Target, a pyridoxamine 5'-phosphate oxidase N-terminal domain-containing protein from a Chloroflexota bacterium: MTRRTIDELGDLLERPYCAVLATHWPDGSVLLSPVWHEWRDGGFNVGVPSGDVKARHLARDPRATIVVFDHSWPGRGFEVRGIARISEFDRTGVSRRLSIRYLGSKNGNAYADRVGPGLVVRLEPGTTRAWDFVDEPTPDADVAVFPSGNRQAPRHG

Starting 75-residue minibinder: GDDDDDDDDDDALKLQIAETKFFIRALQGLVRELQRIRDRRANKGKSIEGIAEFIAIVERVIELLLDDLDRLKKI

Co-folded model of the target and the binder:
């Protein structure tokens, strides 16, 4: 595993990979949630439904961690830790933008129309880590497990 | 029907559970593919330390997600 900076892995920020958000139960243990995300203006935006468990966690304890990693070999990734802020309303259209990013224009707009704007979790980076395993020869570049465009809808029905 | 706050909370919890199940299945598939790559590398006499470390990380995440799934189902 090779240490990297987040800037060296910036192409991971540009693709709609599923991210993992870590939030805290009242007893201090961690809940991991797969989330839709975007990197914008030097931070993460995550759309969550109103009343969502992870939103309730962050309202009590705003410490959050986001991890994004490549769904193929050589397993590149990054971690961002920080203090999350929750917007009561999505006034900038983040929820719709994320729905379109992950589901495409037609399905994303239909989804956003059905569920409404929800809440936006904003995470500015406090501490960052990045890694990759690229220093080993890659056997075949086509050993990808997930194509880009990972979706909420089941693909393995 | 029209939804209200109670229906929205129940739907959000159901979505969280479904997303967690989907992610677990996806990560299990990733582990299987990485194991195939590891075996091919070992047969060629190549280093497997990096890929073994990555597999262990993904397996640990799967364990945590399974625990989360159990807790979410009890809400």
């Amino acid at each position: 595993m090779t240490r990297r900076t987040i800037d060296e892995l910036g192409d991971l920020l540009e693709r709609p990979y599923c991210a993992v958000l870590a939030t805290h139960w009242p007893d201090g243990s961690v809940l991991l949630s797969p989330v839709w995300h975007e990197w914008r203006d030097g931070g993460f935006n995550v759309g969550v439904p109103s009343g969502d468990v992870k939103a309730r966690h962050l309202a009590r304890d705003p410490r959050a961690t986001i991890v994004v990693f490549d769904h193929s070999w050589p397993g590149r990734g990054f971690e961002v830790r920080g203090i999350a802020r929750i917007s009561e309303f999505d006034r900038t259209g983040v929820s719709r933008r994320l729905s379109i990013r992950y589901l495409g224009s037609k399905n994303g707009n239909a989804y956003a129309d059905r569920v409404g704007p929800g809440l936006v979790v904003r995470l500015e980076p406090g501490t960052t880590r990045a890694w990759d395993f690229v220093d080993e020869p890659t056997p075949d570049a086509d050993v990808a497990v997930f194509p880009s465009g990972n979706r909420q809808a089941p693909r393995h029905g | 029907g029209d939804d209200d706050d109670d229906d929205d909370d129940d739907d959000a919890l159901k979505l969280q559970i479904a997303e967690t199940k989907f992610f677990i299945r996806a990560l299990q598939g990733l582990v299987r593919e990485l194991q195939r790559i590891r075996d091919r590398r070992a047969n060629k006499g190549k280093s497997i330390e990096g890929i073994a470390e990555f597999i262990a990380i993904v397996e640990r995440v799967i364990e945590l997600l399974l625990d989360d799934l159990d807790r979410l189902k009890k809400i």

The site ran across the target's strands and loops. Trp25, Leu31 and Leu32 lay at one end, Val20, Pro34 and Phe69 in the middle, and Trp73 and Phe133 at the other end. The binder laid two helices against this surface. All structures here were predicted, and every outcome came from scoring their interfaces, with nothing measured.

Glu19→Ser + Arg71→Val ranked lower than the starting design. Binder Glu19 had only grazed target Pro34, while Arg71 had rested on target Trp25, formed a salt bridge with Asp27 and hydrogen-bonded to Ser29. The variant could not be placed reliably, and neither mutation could be blamed individually.

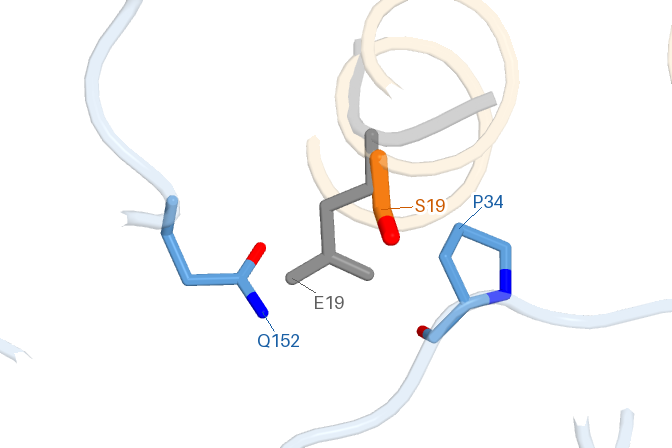
Glu19→Ser overlaid on the earlier pose near target Pro34 and Gln152, with the old side chain gray, the new one orange and target residues blue. The close-ups each come from a single predicted structure, whose polar contacts are dashed; the text follows the consensus of the predictions, so the two can differ.

Gly50→Glu was computed to be unfavorable. The glycine, in helix 2, had sat at the fringe of target Trp73 and Phe133. A long, charged side chain may have been hard to fit there, but the predicted pose was too uncertain to tell.

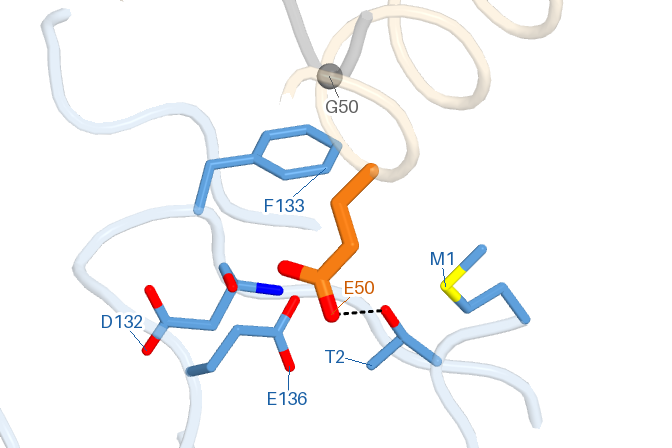
Gly50→Glu with target Met1, Asp132, Phe133 and Glu136.

Asp68→Ser ranked far higher and became the current lead. In helix 2, the aspartate had lain against target Leu31 and hydrogen-bonded to the backbone of Leu32. Serine kept that bond, the pose shifted, and binder Val58 reached target Phe69. A small neutral hydroxyl probably suited this hydrophobic strand better than a carboxylate, which is costly to take out of water.

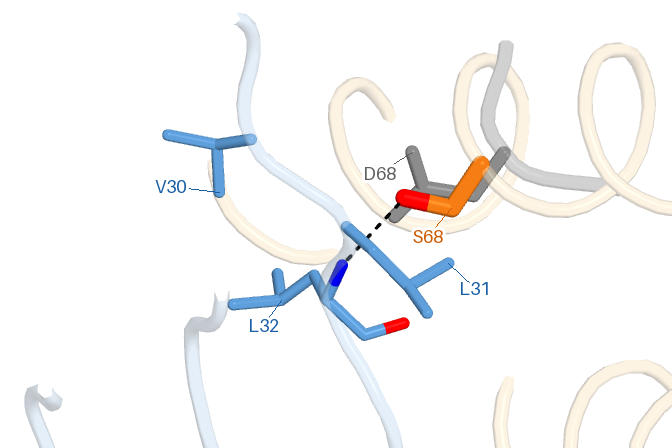
Asp68→Ser with target Val30, Leu31 and Leu32.

Gln16→Leu + Ile51→Val was superior by the score, and both mutations were carried forward. As the pose adjusted, position 16 in helix 1 traded a hydrogen bond to target Ser33 for nonpolar contact with Val53. Binder Val51 stayed on target Trp73, as the isoleucine had. The leucine's new packing was a plausible explanation, though the two mutations were never separated.

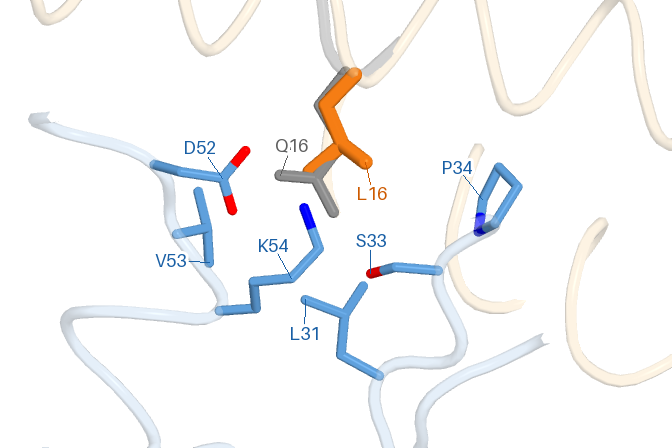
Gln16→Leu with target Ser33, Asp52, Val53 and Lys54.

Phe54→Ile + Ile75→Trp ranked far below the current lead. Binder Phe54 had nestled among target Phe69, Trp73, Gly75 and Phe133, of which isoleucine retained only Trp73 and Phe133. At the binder's C-terminus, tryptophan kept target Trp25 and added Val53. The binder moved, and its Leu16, Phe23 and Ile37 lost contacts. Either the missing ring or the extra terminal bulk could have been responsible.

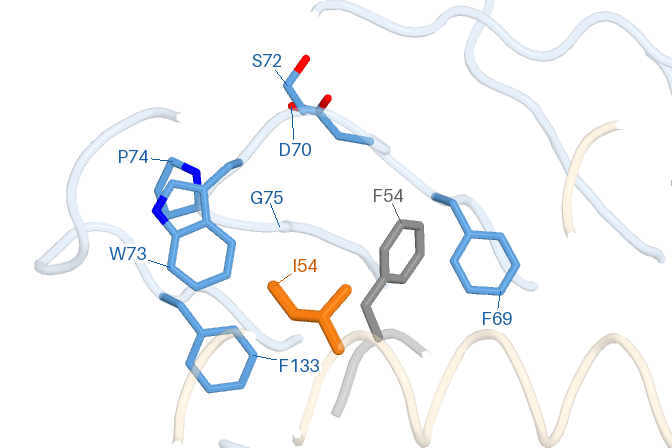
Phe54→Ile with target Phe69, Trp73, Gly75 and Phe133.

Asp9→Glu left the ranking essentially unchanged and was not kept. The aspartate in helix 1 had hardly reached target Gly51 and Arg56, whereas the longer glutamate touched the first and formed a salt bridge with the second. Meanwhile, binder Leu16 came off target Val53 and binder Ser68 off target Leu31, perhaps cancelling any gain.

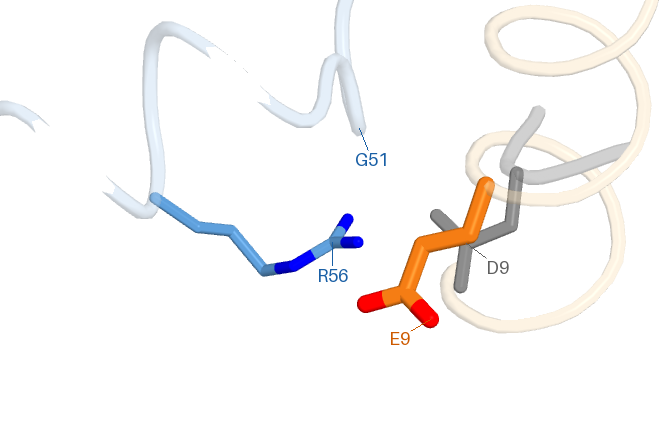
Asp9→Glu with target Gly51 and Arg56.

Phe54→Tyr was computed to be neutral, so phenylalanine stayed. Tyrosine held on to target Gly75 and Phe133, exchanged Phe69 and Trp73 for Trp131, and hydrogen-bonded to the backbone of Asp70. The pocket apparently accepted another aromatic ring, with a partner available for its hydroxyl.

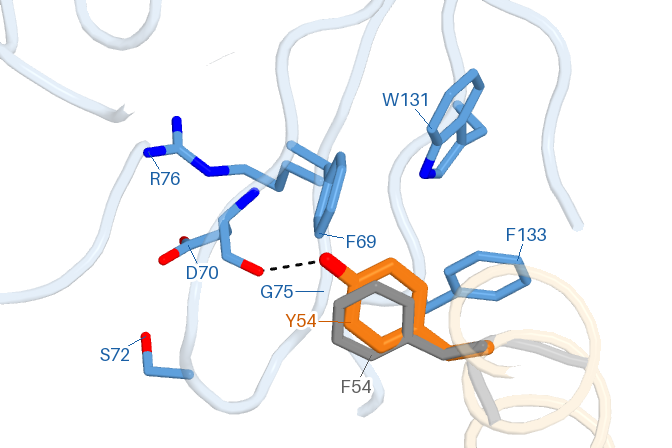
Phe54→Tyr with target Phe69, Asp70, Gly75, Trp131 and Phe133.

Asp8→Phe + Leu64→Pro tied with the current lead and was set aside. Binder Asp8 had no consistent partner, but phenylalanine lay against target Val53 and Arg56. The backbones of binder Asp7 and Asp9 also gained hydrogen bonds to target Arg56 and Gly51, respectively. Pro64 touched target Leu32 just as leucine had. Proline usually strains a helix, so a gain and a cost may have offset each other.

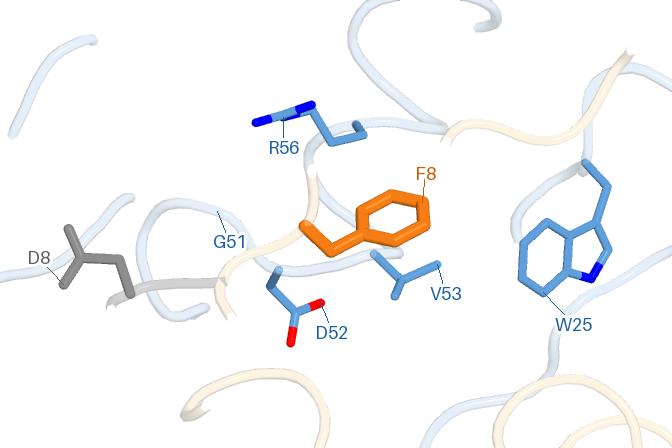
Asp8→Phe with target Gly51, Val53 and Arg56, the old binder overlaid on the new pose.

Leu65→Val scored about level and was not adopted. Both side chains met target Leu32 from helix 2, suggesting that a smaller hydrophobic group sufficed. Elsewhere, binder Glu53 gained target Met1, but binder Glu49 approached the like-charged target Asp135, and some packing on target His71 and Trp73 disappeared.

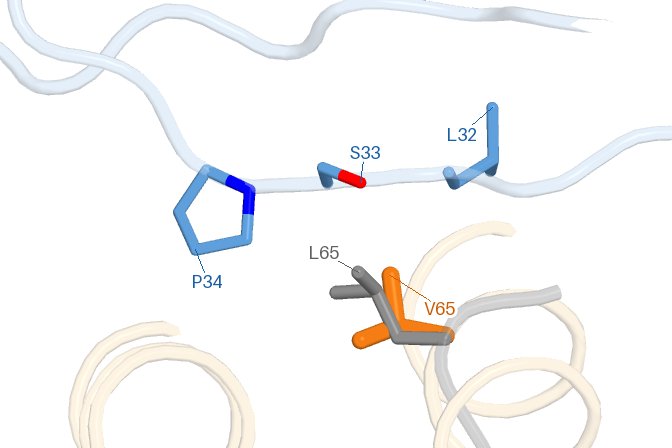
Leu65→Val with target Leu32, Ser33 and Pro34.

Phe23→Leu + Ser68→Asp was markedly inferior by the score and gave no dependable pose. Binder Phe23 had covered target Cys18, Val20, Pro34 and His71 from helix 1, while Ser68 had touched target Leu31 and bonded to the Leu32 backbone. Restoring aspartate undid an earlier gain, so this pair could not reveal what the leucine cost.

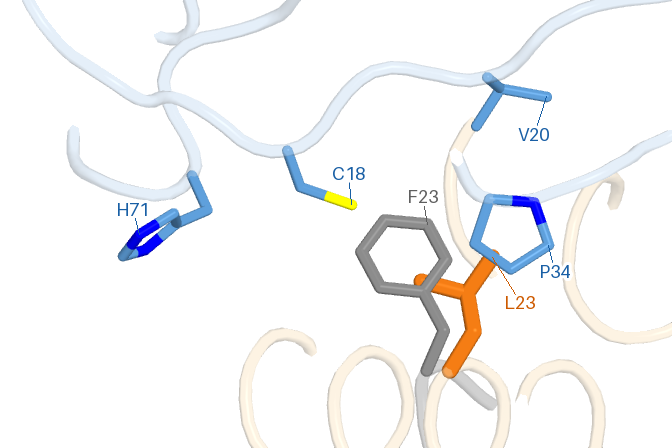
Phe23→Leu with target Cys18, Val20, Pro34 and His71.

Ile57→Phe was computed to be favorable and became the current lead. The isoleucine in helix 2 had contacted target Trp131 and Phe133. Phenylalanine kept both and extended to Phe69, which binder Phe54 relinquished. Binder Ser47 and the Gly50 backbone gained hydrogen bonds to target Asp135, and binder Glu53 met target Met1. The larger, flat ring probably filled this aromatic cluster more completely.

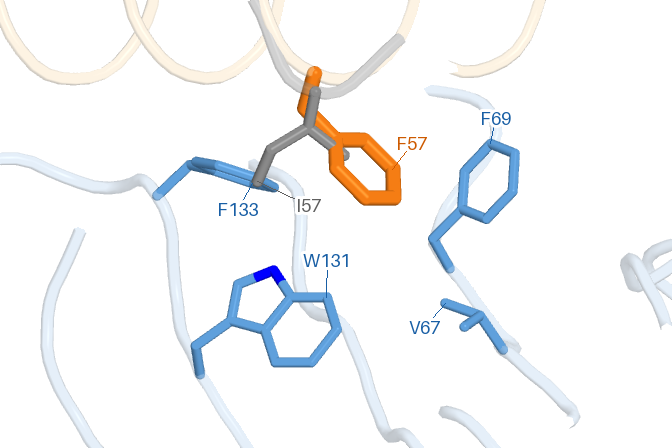
Ile57→Phe with target Val67, Phe69, Trp131 and Phe133.

Leu27→Met made no real difference to the ranking, and leucine was retained. Methionine preserved the helix 1 contact with target Phe69 and added His71. Either flexible hydrophobic side chain seemed adequate there.

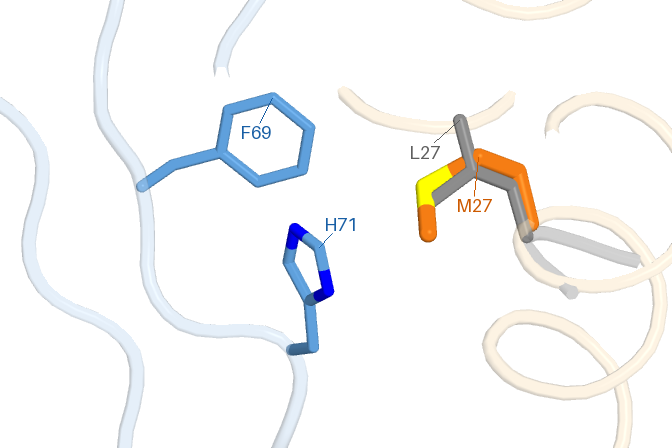
Leu27→Met with target Phe69 and His71.

Phe54→Glu was computed to be strongly unfavorable. Glutamate stayed near target Gly75 and Phe133 and hydrogen-bonded to Trp131, but lost Trp73. The pose shifted, separating binder Phe23, Leu34 and Ser47 from target His71, Trp73 and Asp135, respectively. The new bond probably could not repay the cost of replacing a ring with a charge in nonpolar surroundings.

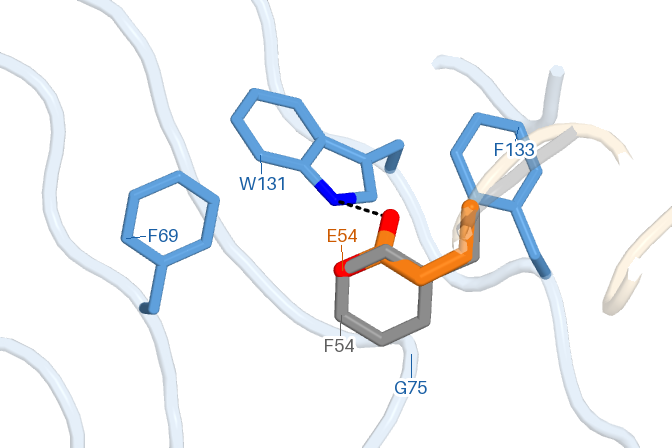
Phe54→Glu with target Phe69, Gly75, Trp131 and Phe133, the old binder overlaid on the new pose.

Ala12→Leu ranked lower than the current lead. The alanine in helix 1 had sat against target Gly51, while leucine met Pro49 instead, in a displaced pose. This suggested that the helix passed too close to the target loop to accommodate more bulk.

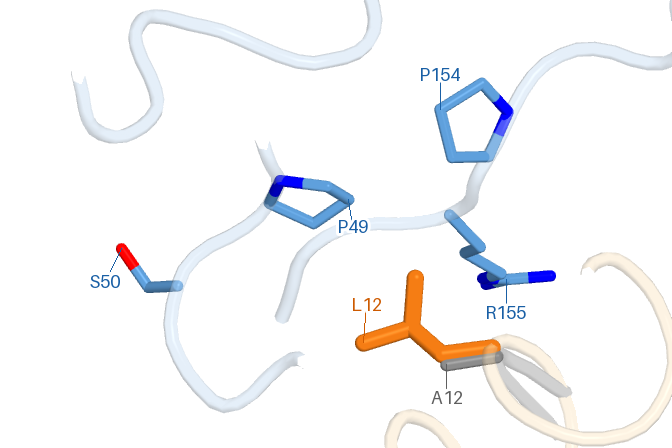
Ala12→Leu with target Pro49, Ser50, Pro154 and Arg155, the old binder overlaid on the new pose.

Phe54→Asp was far inferior by the score. Aspartate lost target Trp73 and Gly75, keeping only Phe133. The binder resettled and made new contacts with target Phe69, Phe133 and Phe146, but its Leu16 left target Val53, and its Phe23 and Leu30 left target His71. As with glutamate, a carboxylate seemed a poor substitute for the ring.

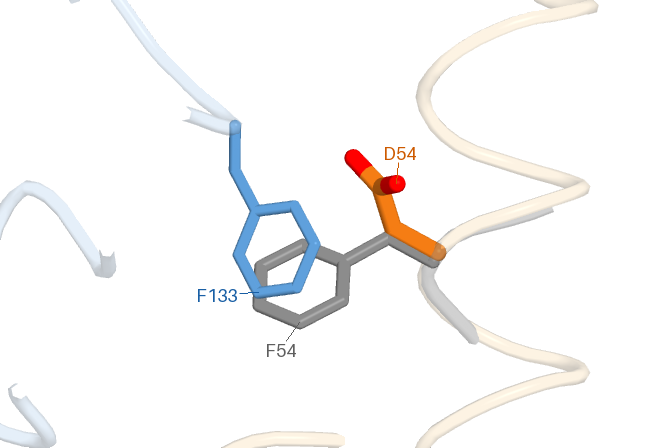
Phe54→Asp with target Phe133, the old binder overlaid on the new pose.

Glu53→Gln + Arg71→Leu ranked alongside the current lead without replacing it. Glutamine kept target Phe133 but gave up the packing and backbone hydrogen bond with Met1. Leucine stayed on target Trp25 without the arginine's links to Asp27 and Ser29. Those polar interactions therefore looked dispensable, at least in this combination.

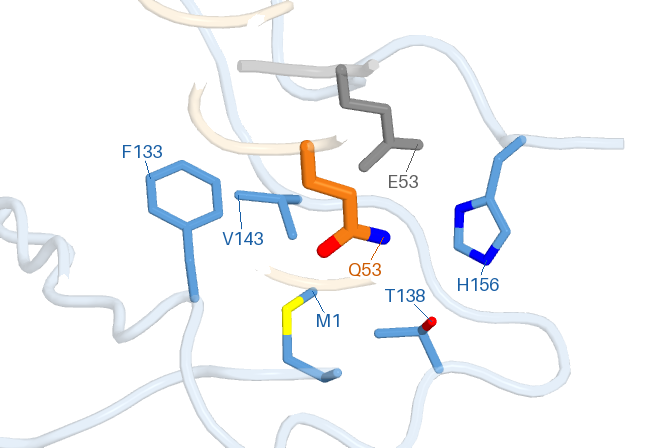
Glu53→Gln with target Met1 and Phe133.

Phe23→Leu on its own ranked much lower. Where the ring had spanned target Cys18, Val20, Pro34 and His71, leucine only brushed Val20 and Pro34. The pose changed, with binder Leu30 moving from target His71 to Phe69 and Pro74, and binder Leu16 and Leu34 losing their partners. A new salt bridge from binder Lys46 to target Asp135 did not compensate. Hydrophobicity alone seemed insufficient without the ring's breadth.

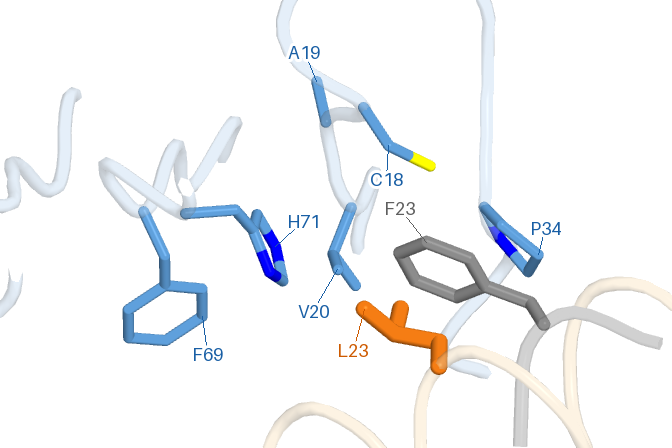
Phe23→Leu with target Cys18, Val20, Pro34, Phe69 and His71.

The best design overall carried Gln16→Leu + Ile51→Val + Ile57→Phe + Asp68→Ser. It ranked far above the start and had a confidently predicted interface.

Final sequence: GDDDDDDDDDDALKLLIAETKFFIRALQGLVRELQRIRDRRANKGKSIEGVAEFIAFVERVIELLLDSLDRLKKI

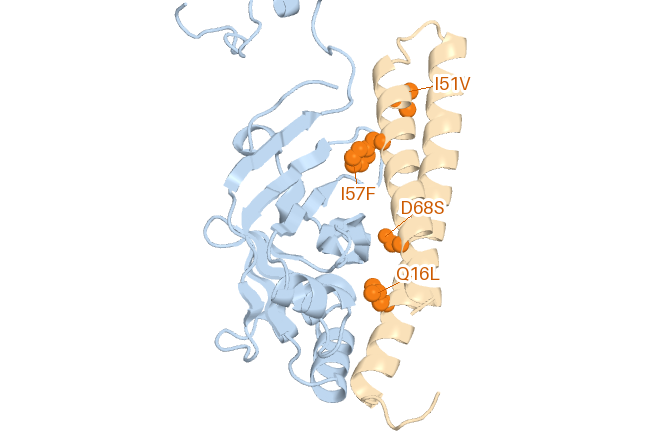
The final complex, with the target pale blue, the binder pale orange and the side chains that differ from the start as orange spheres.

For this target, the predictions favored an aromatic core: binder Phe23 over target Val20 and Pro34, Phe or Tyr at binder position 54 beside target Gly75 and Phe133, and binder Phe57 against target Phe69, Trp131 and Phe133. They also favored a small, neutral hydrogen-bonding residue at position 68, with serine meeting the target's Leu32 backbone. Binder Leu16 on target Val53 and binder Val51 on target Trp73 were favored as a pair, while positions 27 and 65 tolerated similar hydrophobic replacements.

The computed rankings argued against acidic residues at binder positions 50, 54 and 68, shrinking Phe23 to leucine, and enlarging Ala12 to leucine. Peripheral salt bridges brought no clear predicted benefit, so the models favored putting close nonpolar fit first.